# Fitting a nanobody to a Flavobacterium Hfx-Cass5 protein

The site on this Flavobacterium protein, which contains an integron cassette Hfx-Cass5 domain, mixes aromatic and aliphatic side chains with polar and charged ones. A binder has to cover the greasy surface while compensating any polar groups it takes out of water. All structures and binding effects described here are predictions, and none has been measured.

The target sequence: MTDAIAEIGIDDMGRLFVRPAQQTFPHIYRTASEVHWDAARGYLYAPAALKGWTRQQWYSHIIDVVRLEAYCMLEVTAATRFINLEEGFGS

The starting nanobody: QVQLVESGGGLVQAGGSLRLSCVVSGSVTRVIALGWYRQAPGKQRELVAAIAGSFLEIYVDSVKGRFTISKDNAKKTVYLQMNSLKPEDTADYFCNLQQKVSGVTNVWGQGTQVTVSS

Computed backbone of the complex, before any changes:
Amino acid sequence: MTDAIAEIGIDDMGRLFVRPAQQTFPHIYRTASEVHWDAARGYLYAPAALKGWTRQQWYSHIIDVVRLEAYCMLEVTAATRFINLEEGFGS
Amino acid sequence: QVQLVESGGGLVQAGGSLRLSCVVSGSVTRVIALGWYRQAPGKQRELVAAIAGSFLEIYVDSVKGRFTISKDNAKKTVYLQMNSLKPEDTADYFCNLQQKVSGVTNVWGQGTQVTVSS
């Protein structure tokens, strides 16, 4: 199964999050993977504490967990928005 | 006034490589993302790869392991290295800059054509 990503960003609690366009993942395995579903906000998220990983690694991990555990390929599209990521070019 | 100019497109045999460049000129502020998009005839424009924030490299699954996005801050240039090209990669390739001014705005280049022959 495939779904688009509506948003990728950092939420107001400092967590990397991925909002699917259509699907929900309320049964994602949170304890073993540290990938969680926020039902109120409608997105997947990683811990605010990075635990020695980069945010790139956490992003890839969210995508991999959803693919392997939920059998869903989350794909970035031209409609994907990037939230609270203002910086980047010229560091 | 921000402008984006792409270059590096062309005709290449399947399995070949191309490197696209996108030079950013003008005053840029609060950049959210820099990316490459593509559009084949009769299809919608799709994201190929993006750098979001200072850290996040994102690829559409069909190009993972084959394409690499990068940037050179001193040259204000964004690159797309395309290896192991396939005929289905044939498209116009567009550079995009997303910035936060008084809201989120997108700046687009004119595009560069990539044609992959079998």
């Amino acid at each position: 199964m495939t779904d688009a990503i509506a948003e990728i960003g950092i939420d107001d609690m400092g967590r990397l999050f991925v909002r699917p366009a259509q699907q929900t993942f309320p049964h994602i395995y949170r304890t073993a993977s540290e990938v969680h579903w926020d039902a109120a906000r409608g997105y997947l998220y990683a811990p605010a504490a990075l635990k020695g990983w980069t945010r790139q690694q956490w992003y890839s991990h969210i995508i991999d967990v959803v693919r392997l555990e939920a059998y869903c390929m989350l794909e970035v599209t031209a409609a994907t928005r990037f939230i609270n990521l203002e910086e980047g070019f010229g560091s | 006034q921000v402008q984006l100019v792409e270059s590096g497109g062309g005709l290449v045999q399947a399995g070949g490589s191309l490197r696209l460049s996108c030079v950013v000129s003008g005053s840029v502020t609060r950049v959210i993302a820099l990316g490459w998009y593509r559009q084949a005839p009769g299809k919608q424009r799709e994201l190929v790869a993006a750098i979001a924030g200072s850290f996040l490299e994102i690829y559409v699954d069909s190009v993972k392991g084959r394409f690499t996005i990068s940037k050179d801050n001193a040259k204000k240039t964004v690159y797309l290295q395309m290896n192991s090209l396939k005929p289905e990669d044939t498209a116009d390739y567009f550079c995009n800059l997303q910035q936060k001014v008084s809201g989120v705005t997108n700046v687009w280049g004119q595009g560069t054509q990539v044609t992959v022959s079998s």

Numbering is sequential along each chain and follows no antibody scheme. Each variant is built on the best design so far, the incumbent, and compared with it.

## Isoleucine 32 to valine and alanine 52 to leucine

Ile32 in CDR1 rests against target Phe82 and Glu86, and Ala52 in CDR2 also touches Phe82. With the first trimmed and the second enlarged, the modelled interface improves.

Val32 keeps both partners, while Leu52 adds target Ile8 and Leu85. Binder Ile58 also reaches Ile8, and binder Ser54 hydrogen-bonds to target Glu87. Leucine plausibly fills spare hydrophobic space, though the two contributions cannot be separated. Both mutations carry forward.

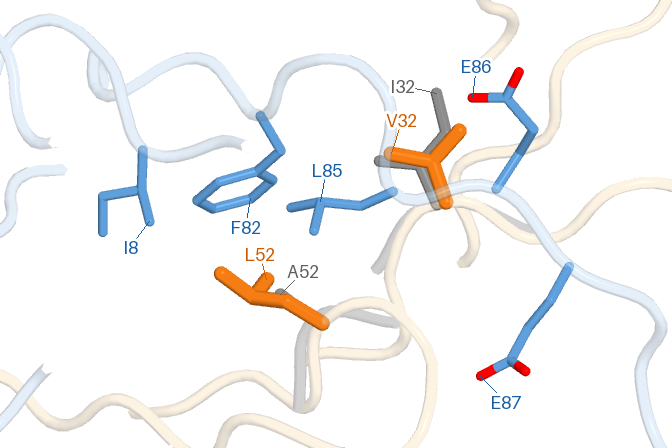
Isoleucine 32 to valine and alanine 52 to leucine, with old side chains gray, new ones orange, and target Ile8, Phe82, Leu85, Glu86 and Glu87 blue. In every panel, a dashed line is a polar contact in that particular model; the description keeps to bonds found in a majority of the models.

## Glutamine 98 to isoleucine and lysine 100 to arginine

In CDR3, Gln98 lies against target Phe82, and Lys100 forms a salt bridge with target Glu86. Computed binding goes down sharply when both are replaced. Ile98 still meets Phe82 and Arg100 keeps the bridge, so the contacts do not explain the loss.

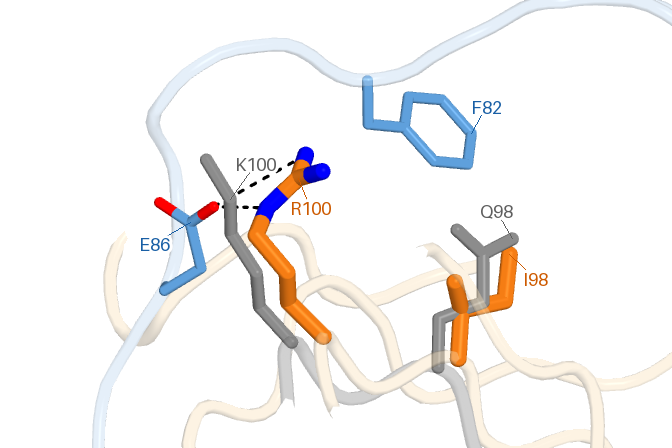
Glutamine 98 to isoleucine and lysine 100 to arginine, beside target Phe82 and Glu86.

## Glutamine 98 to isoleucine

Here only Gln98, the neighbor of target Phe82, is changed. The modelled interface deteriorates, though less than with the pair, suggesting that Arg100 adds a cost there. Isoleucine retains the Phe82 contact, so the position may prefer a polar amide or a chain without beta branching.

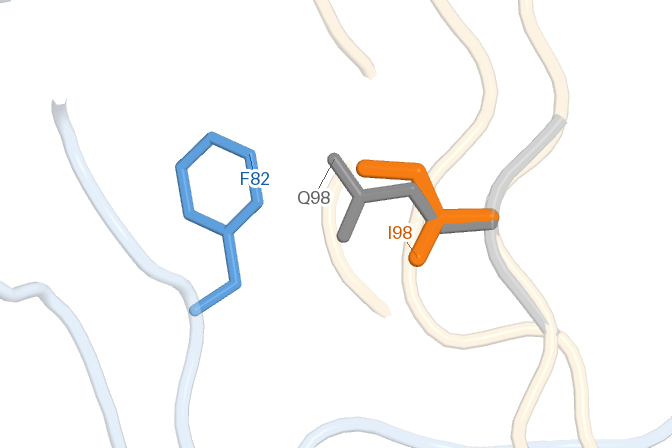
Glutamine 98 to isoleucine, next to target Phe82.

## Leucine 56 to serine

Leu56 in CDR2 leans on Gln56 and Tyr59 of a target helix. With serine in its place, computed binding goes down steeply. Ser56 reaches only target Gln56, and binder Leu52 and Ile58 both leave target Ile8. New contacts from binder Ser54 and Phe55 do not compensate, perhaps because leucine's nonpolar bulk seats the whole loop.

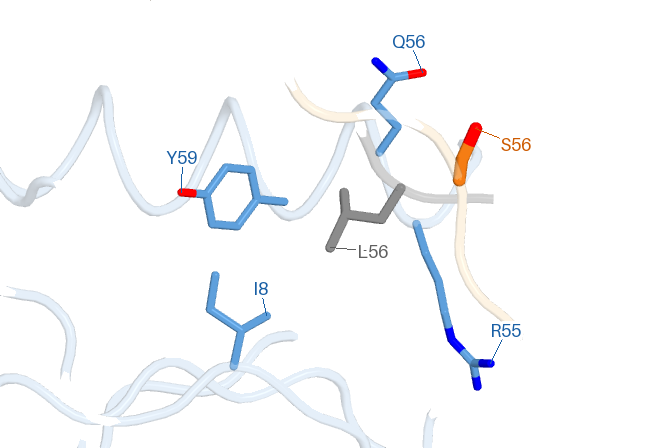
Leucine 56 to serine, with target Ile8, Arg55, Gln56 and Tyr59.

## Valine 31 to aspartate

Val31 in CDR1 touches target Phe89 and shares a backbone hydrogen bond with target Glu87. On mutation to aspartate, the modelled interface deteriorates. Asp31 merely grazes Glu87, binder Val28 leaves Phe89, and binder Arg30 loses its salt bridge to target Glu86. A carboxylate is probably a poor match for this acidic, aromatic loop.

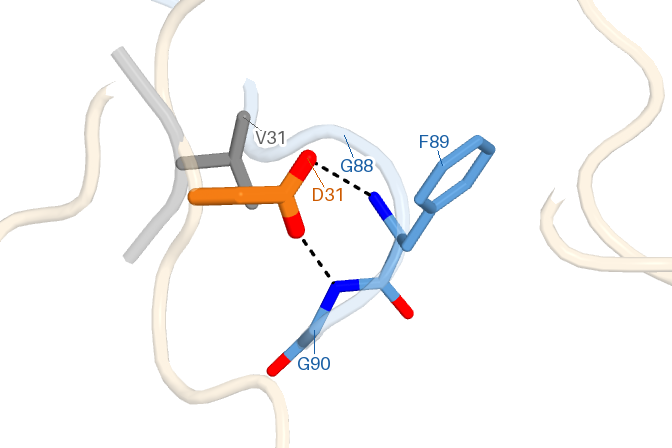
Valine 31 to aspartate near target Gly88, Phe89 and Gly90, with the old binder superposed on the new pose.

## Valine 31 to isoleucine and glutamine 98 to isoleucine

This variant puts isoleucine at both Val31, which meets target Glu87 and Phe89, and Gln98, which meets target Phe82. Computed binding goes down by a wide margin. Both positions keep their partners, while binder Asn73 gains a hydrogen bond to the Phe89 backbone and binder Arg30 loses packing against target Glu86. The drop exceeds that for Ile98 alone, implicating Ile31 too, but the contacts offer no clear cause.

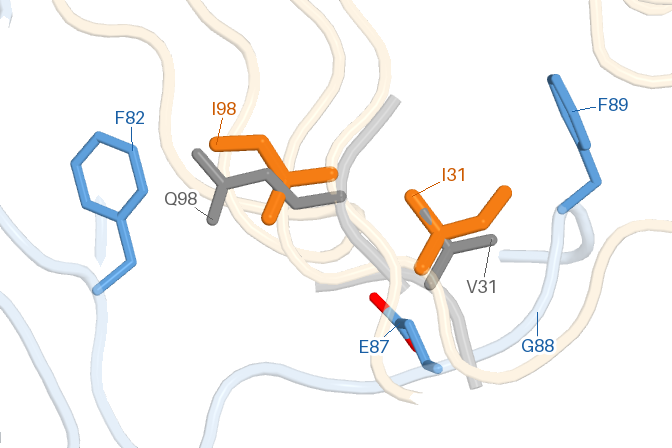
Valine 31 to isoleucine and glutamine 98 to isoleucine, with target Phe82, Glu87, Gly88 and Phe89.

## Valine 31 to tyrosine and leucine 56 to glutamine

Val31, against target Glu87 and Phe89, becomes aromatic, while Leu56, against target Gln56 and Tyr59, becomes polar. The modelled interface deteriorates severely, and the nanobody can no longer be placed reliably. Crowding at 31 or lost hydrophobic contact at 56 could be responsible.

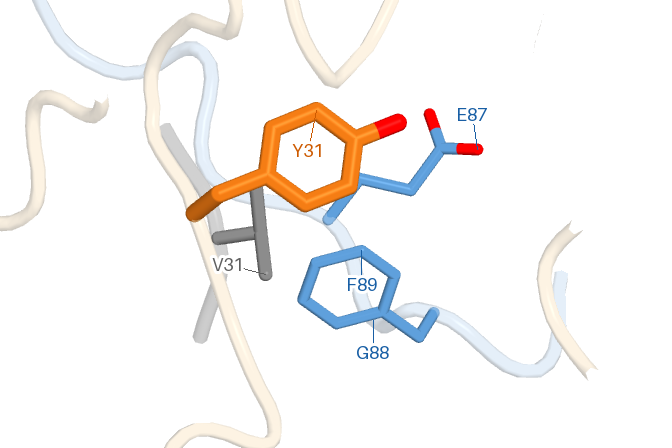
Valine 31 to tyrosine, beside target Glu87, Gly88 and Phe89.

## Isoleucine 58 to leucine

Ile58 in CDR2 sits among target Ile8, Tyr59, Val76 and Phe82. Swapping it for its isomer sends computed binding down. Leucine touches the same four residues, so the contacts leave this unexplained, although the position of the branch may affect the fit.

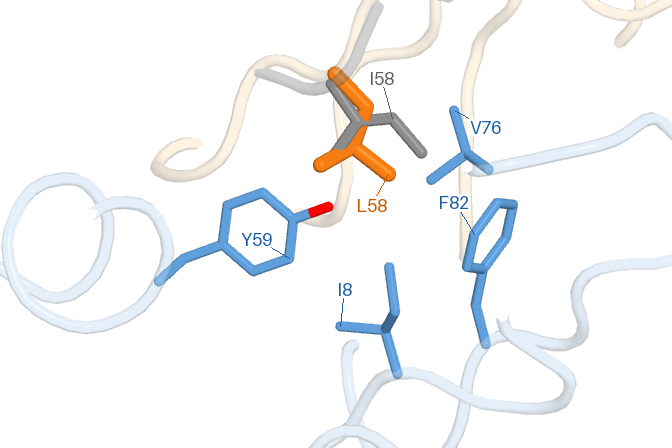
Isoleucine 58 to leucine, among target Ile8, Tyr59, Val76 and Phe82.

## Leucine 34 to methionine and glutamine 99 to leucine

Leu34 in CDR1 contacts target Phe89, whereas Gln99 in CDR3 has no consistent partner. The modelled interface deteriorates with the double mutation. Met34 still meets Phe89 and Leu99 stays unengaged, but binder Arg30 and Val32 lose packing against target Glu86. Either mutation might be unsettling CDR1.

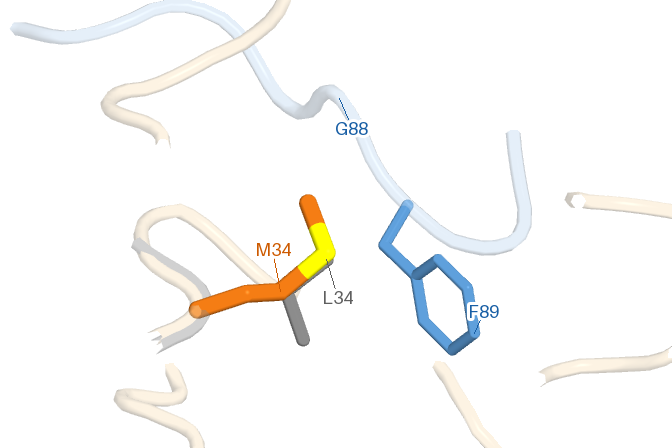
Leucine 34 to methionine, near target Gly88 and Phe89.

## Asparagine 106 to aspartate

Asn106 in CDR3 makes no lasting contact with the target. When its amide becomes a carboxylate, computed binding goes up substantially.

Asp106 forms a salt bridge with target Arg81, which also gains a hydrogen bond from binder Gln98. Binder Val32 and Ala50 pick up target Ile83 and Phe82, respectively. The new charge seems to anchor CDR3 to this strand, outweighing the loss of binder Arg30's bridge to target Glu86 and binder Val28's contact with target Phe89. This variant becomes the incumbent.

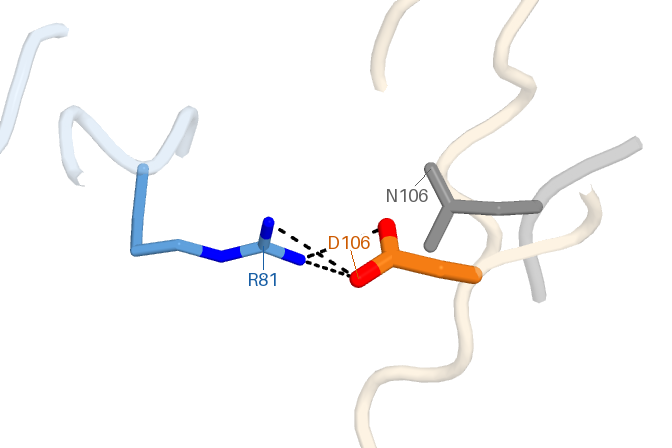
Asparagine 106 to aspartate, with target Arg81.

## Valine 104 to tryptophan and aspartate 106 to glutamine

Val104 in CDR3 only brushes target Arg81, the salt-bridge partner of Asp106. With one enlarged and the other neutralized, the modelled interface deteriorates markedly. Trp104 lies against Arg81, but Gln106 finds no stable partner, and binder Gln98 loses its hydrogen bond to the arginine. Aromatic packing apparently cannot replace that polar network.

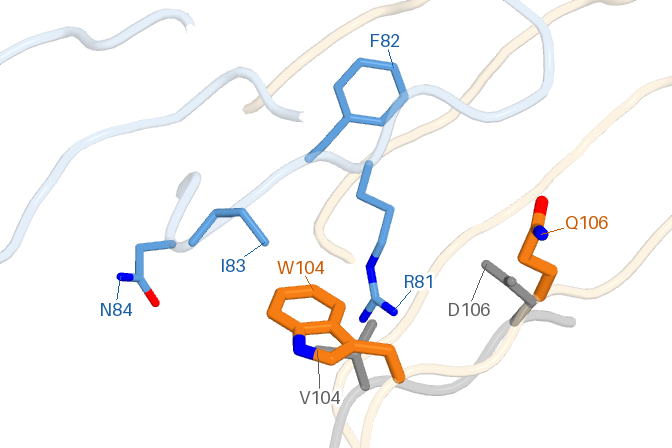
Valine 104 to tryptophan and aspartate 106 to glutamine, along target Arg81, Phe82, Ile83 and Asn84.

## Leucine 52 to alanine and isoleucine 58 to threonine

Both CDR2 residues touch target Ile8, and Ile58 also meets target Tyr59 and Val76. Shrinking them together brings computed binding down. The nanobody shifts: Ala52 meets target Phe82 and Leu85, while Thr58 hydrogen-bonds to Tyr59 and touches Val76 and Phe82. Neither reaches Ile8, and binder Phe55 leaves target Ile10, so reduced hydrophobic burial is a likely cost.

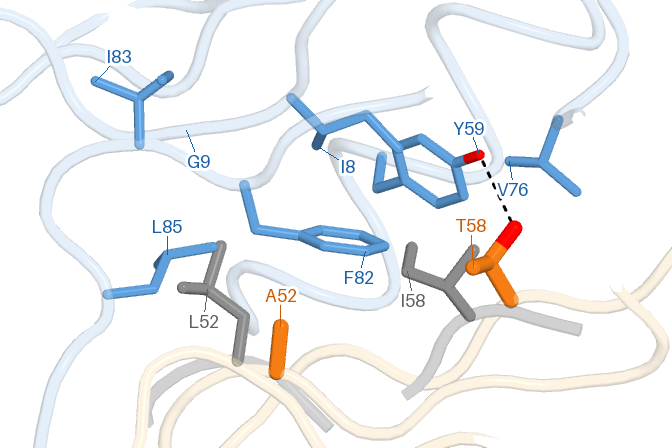
Leucine 52 to alanine and isoleucine 58 to threonine, amid target Ile8, Tyr59, Val76, Phe82 and Leu85.

## Leucine 56 to lysine

A charged side chain replaces Leu56, which still rests on target Gln56 and Tyr59. Computed binding goes down heavily, and no trustworthy pose emerges. As with serine, losing leucine's nonpolar shape probably matters, and nearby target Arg55 may also repel the lysine.

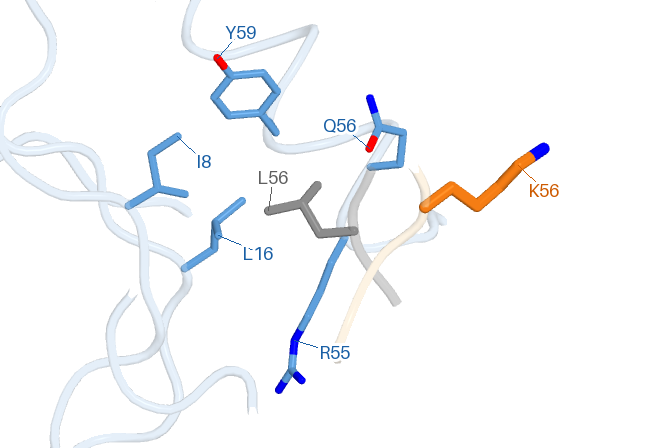
Leucine 56 to lysine, with target Ile8, Leu16, Arg55, Gln56 and Tyr59.

## Valine 32 to methionine and leucine 56 to valine

Val32, on target Phe82 and Ile83, grows longer, while Leu56, on target Gln56 and Tyr59, shortens. The modelled interface deteriorates. Met32 trades Phe82 for target Asn84, and Val56 trades target Gln56 for Arg55. Staying hydrophobic and keeping Tyr59 may explain why this variant suffers less than the others at 56, though neither mutation is isolated.

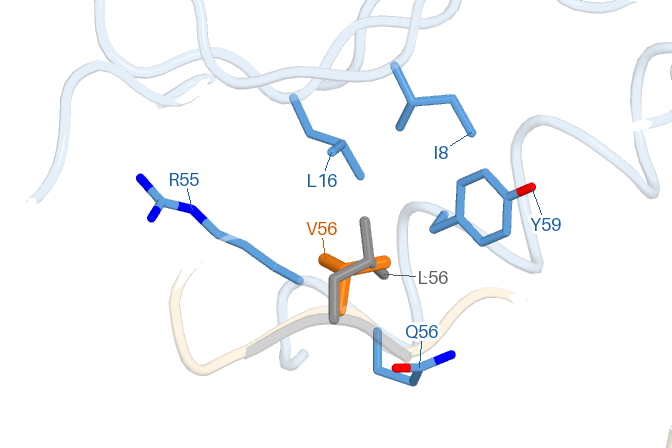
Leucine 56 to valine, with target Ile8, Leu16, Arg55, Gln56 and Tyr59.

## Glutamine 98 to leucine and aspartate 106 to tryptophan

Gln98 now lies against target Arg81 and Phe82, hydrogen-bonding to the former and to the backbone of the latter, while Asp106 pairs with Arg81. Once both are hydrophobic, computed binding goes down drastically. The pose is too uncertain to read, but neither new side chain could reproduce those polar interactions, which likely explains the loss.

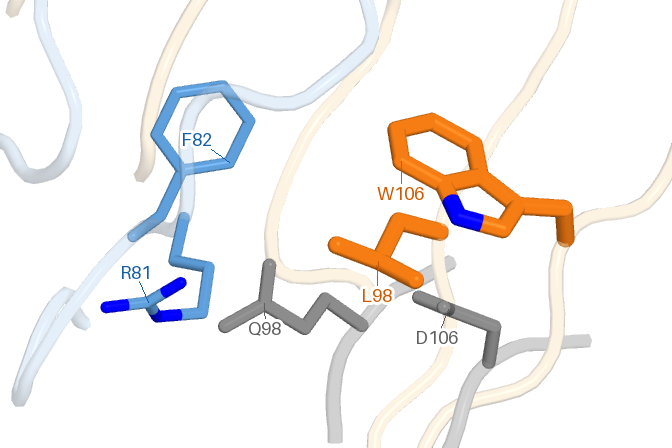
Glutamine 98 to leucine and aspartate 106 to tryptophan, beside target Arg81 and Phe82.

## Glutamate 57 to aspartate

Glu57 in CDR2 hydrogen-bonds through its backbone to target Gln56. With the side chain one methylene shorter, the modelled interface deteriorates. The bond survives, so the contacts give no explanation. Aspartate may suit the loop's conformation less well.

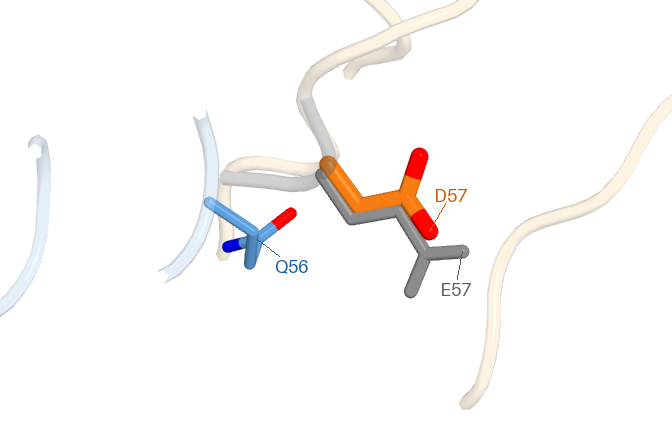
Glutamate 57 to aspartate, next to target Gln56.

## What this target wants

The best design combines isoleucine 32 to valine, alanine 52 to leucine and asparagine 106 to aspartate. Its computed binding is far above that of the starting nanobody, and its interface is confidently predicted.

Its sequence: QVQLVESGGGLVQAGGSLRLSCVVSGSVTRVVALGWYRQAPGKQRELVAAILGSFLEIYVDSVKGRFTISKDNAKKTVYLQMNSLKPEDTADYFCNLQQKVSGVTDVWGQGTQVTVSS

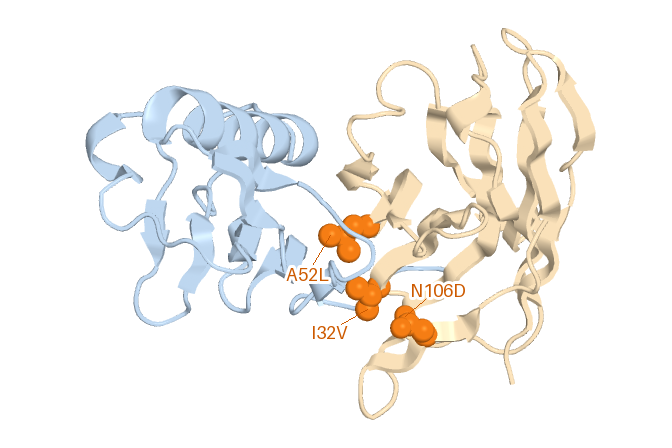
The final complex, with the target pale blue, the binder pale orange, and the mutated Val32, Leu52 and Asp106 side chains as orange spheres.

The predictions favor a hydrophobic CDR2 alongside a polar anchor in CDR3. Binder Leu52, Phe55, Leu56 and Ile58 cover target Ile8, Ile10, Tyr59 and Val76, with leucine preferred at 56 and isoleucine at 58. The binder's small Val32, Ala33 and Ala50 lie against target Phe82. Target Arg81 is best served by a carboxylate at binder position 106 and a hydrogen-bonding glutamine at 98.

They disfavor polar or charged residues at binder position 56, an acid at 31, and hydrophobic replacements for Gln98. Even conservative swaps at 57 and 58 lower predicted binding, so keeping the same partners does not guarantee as good a fit.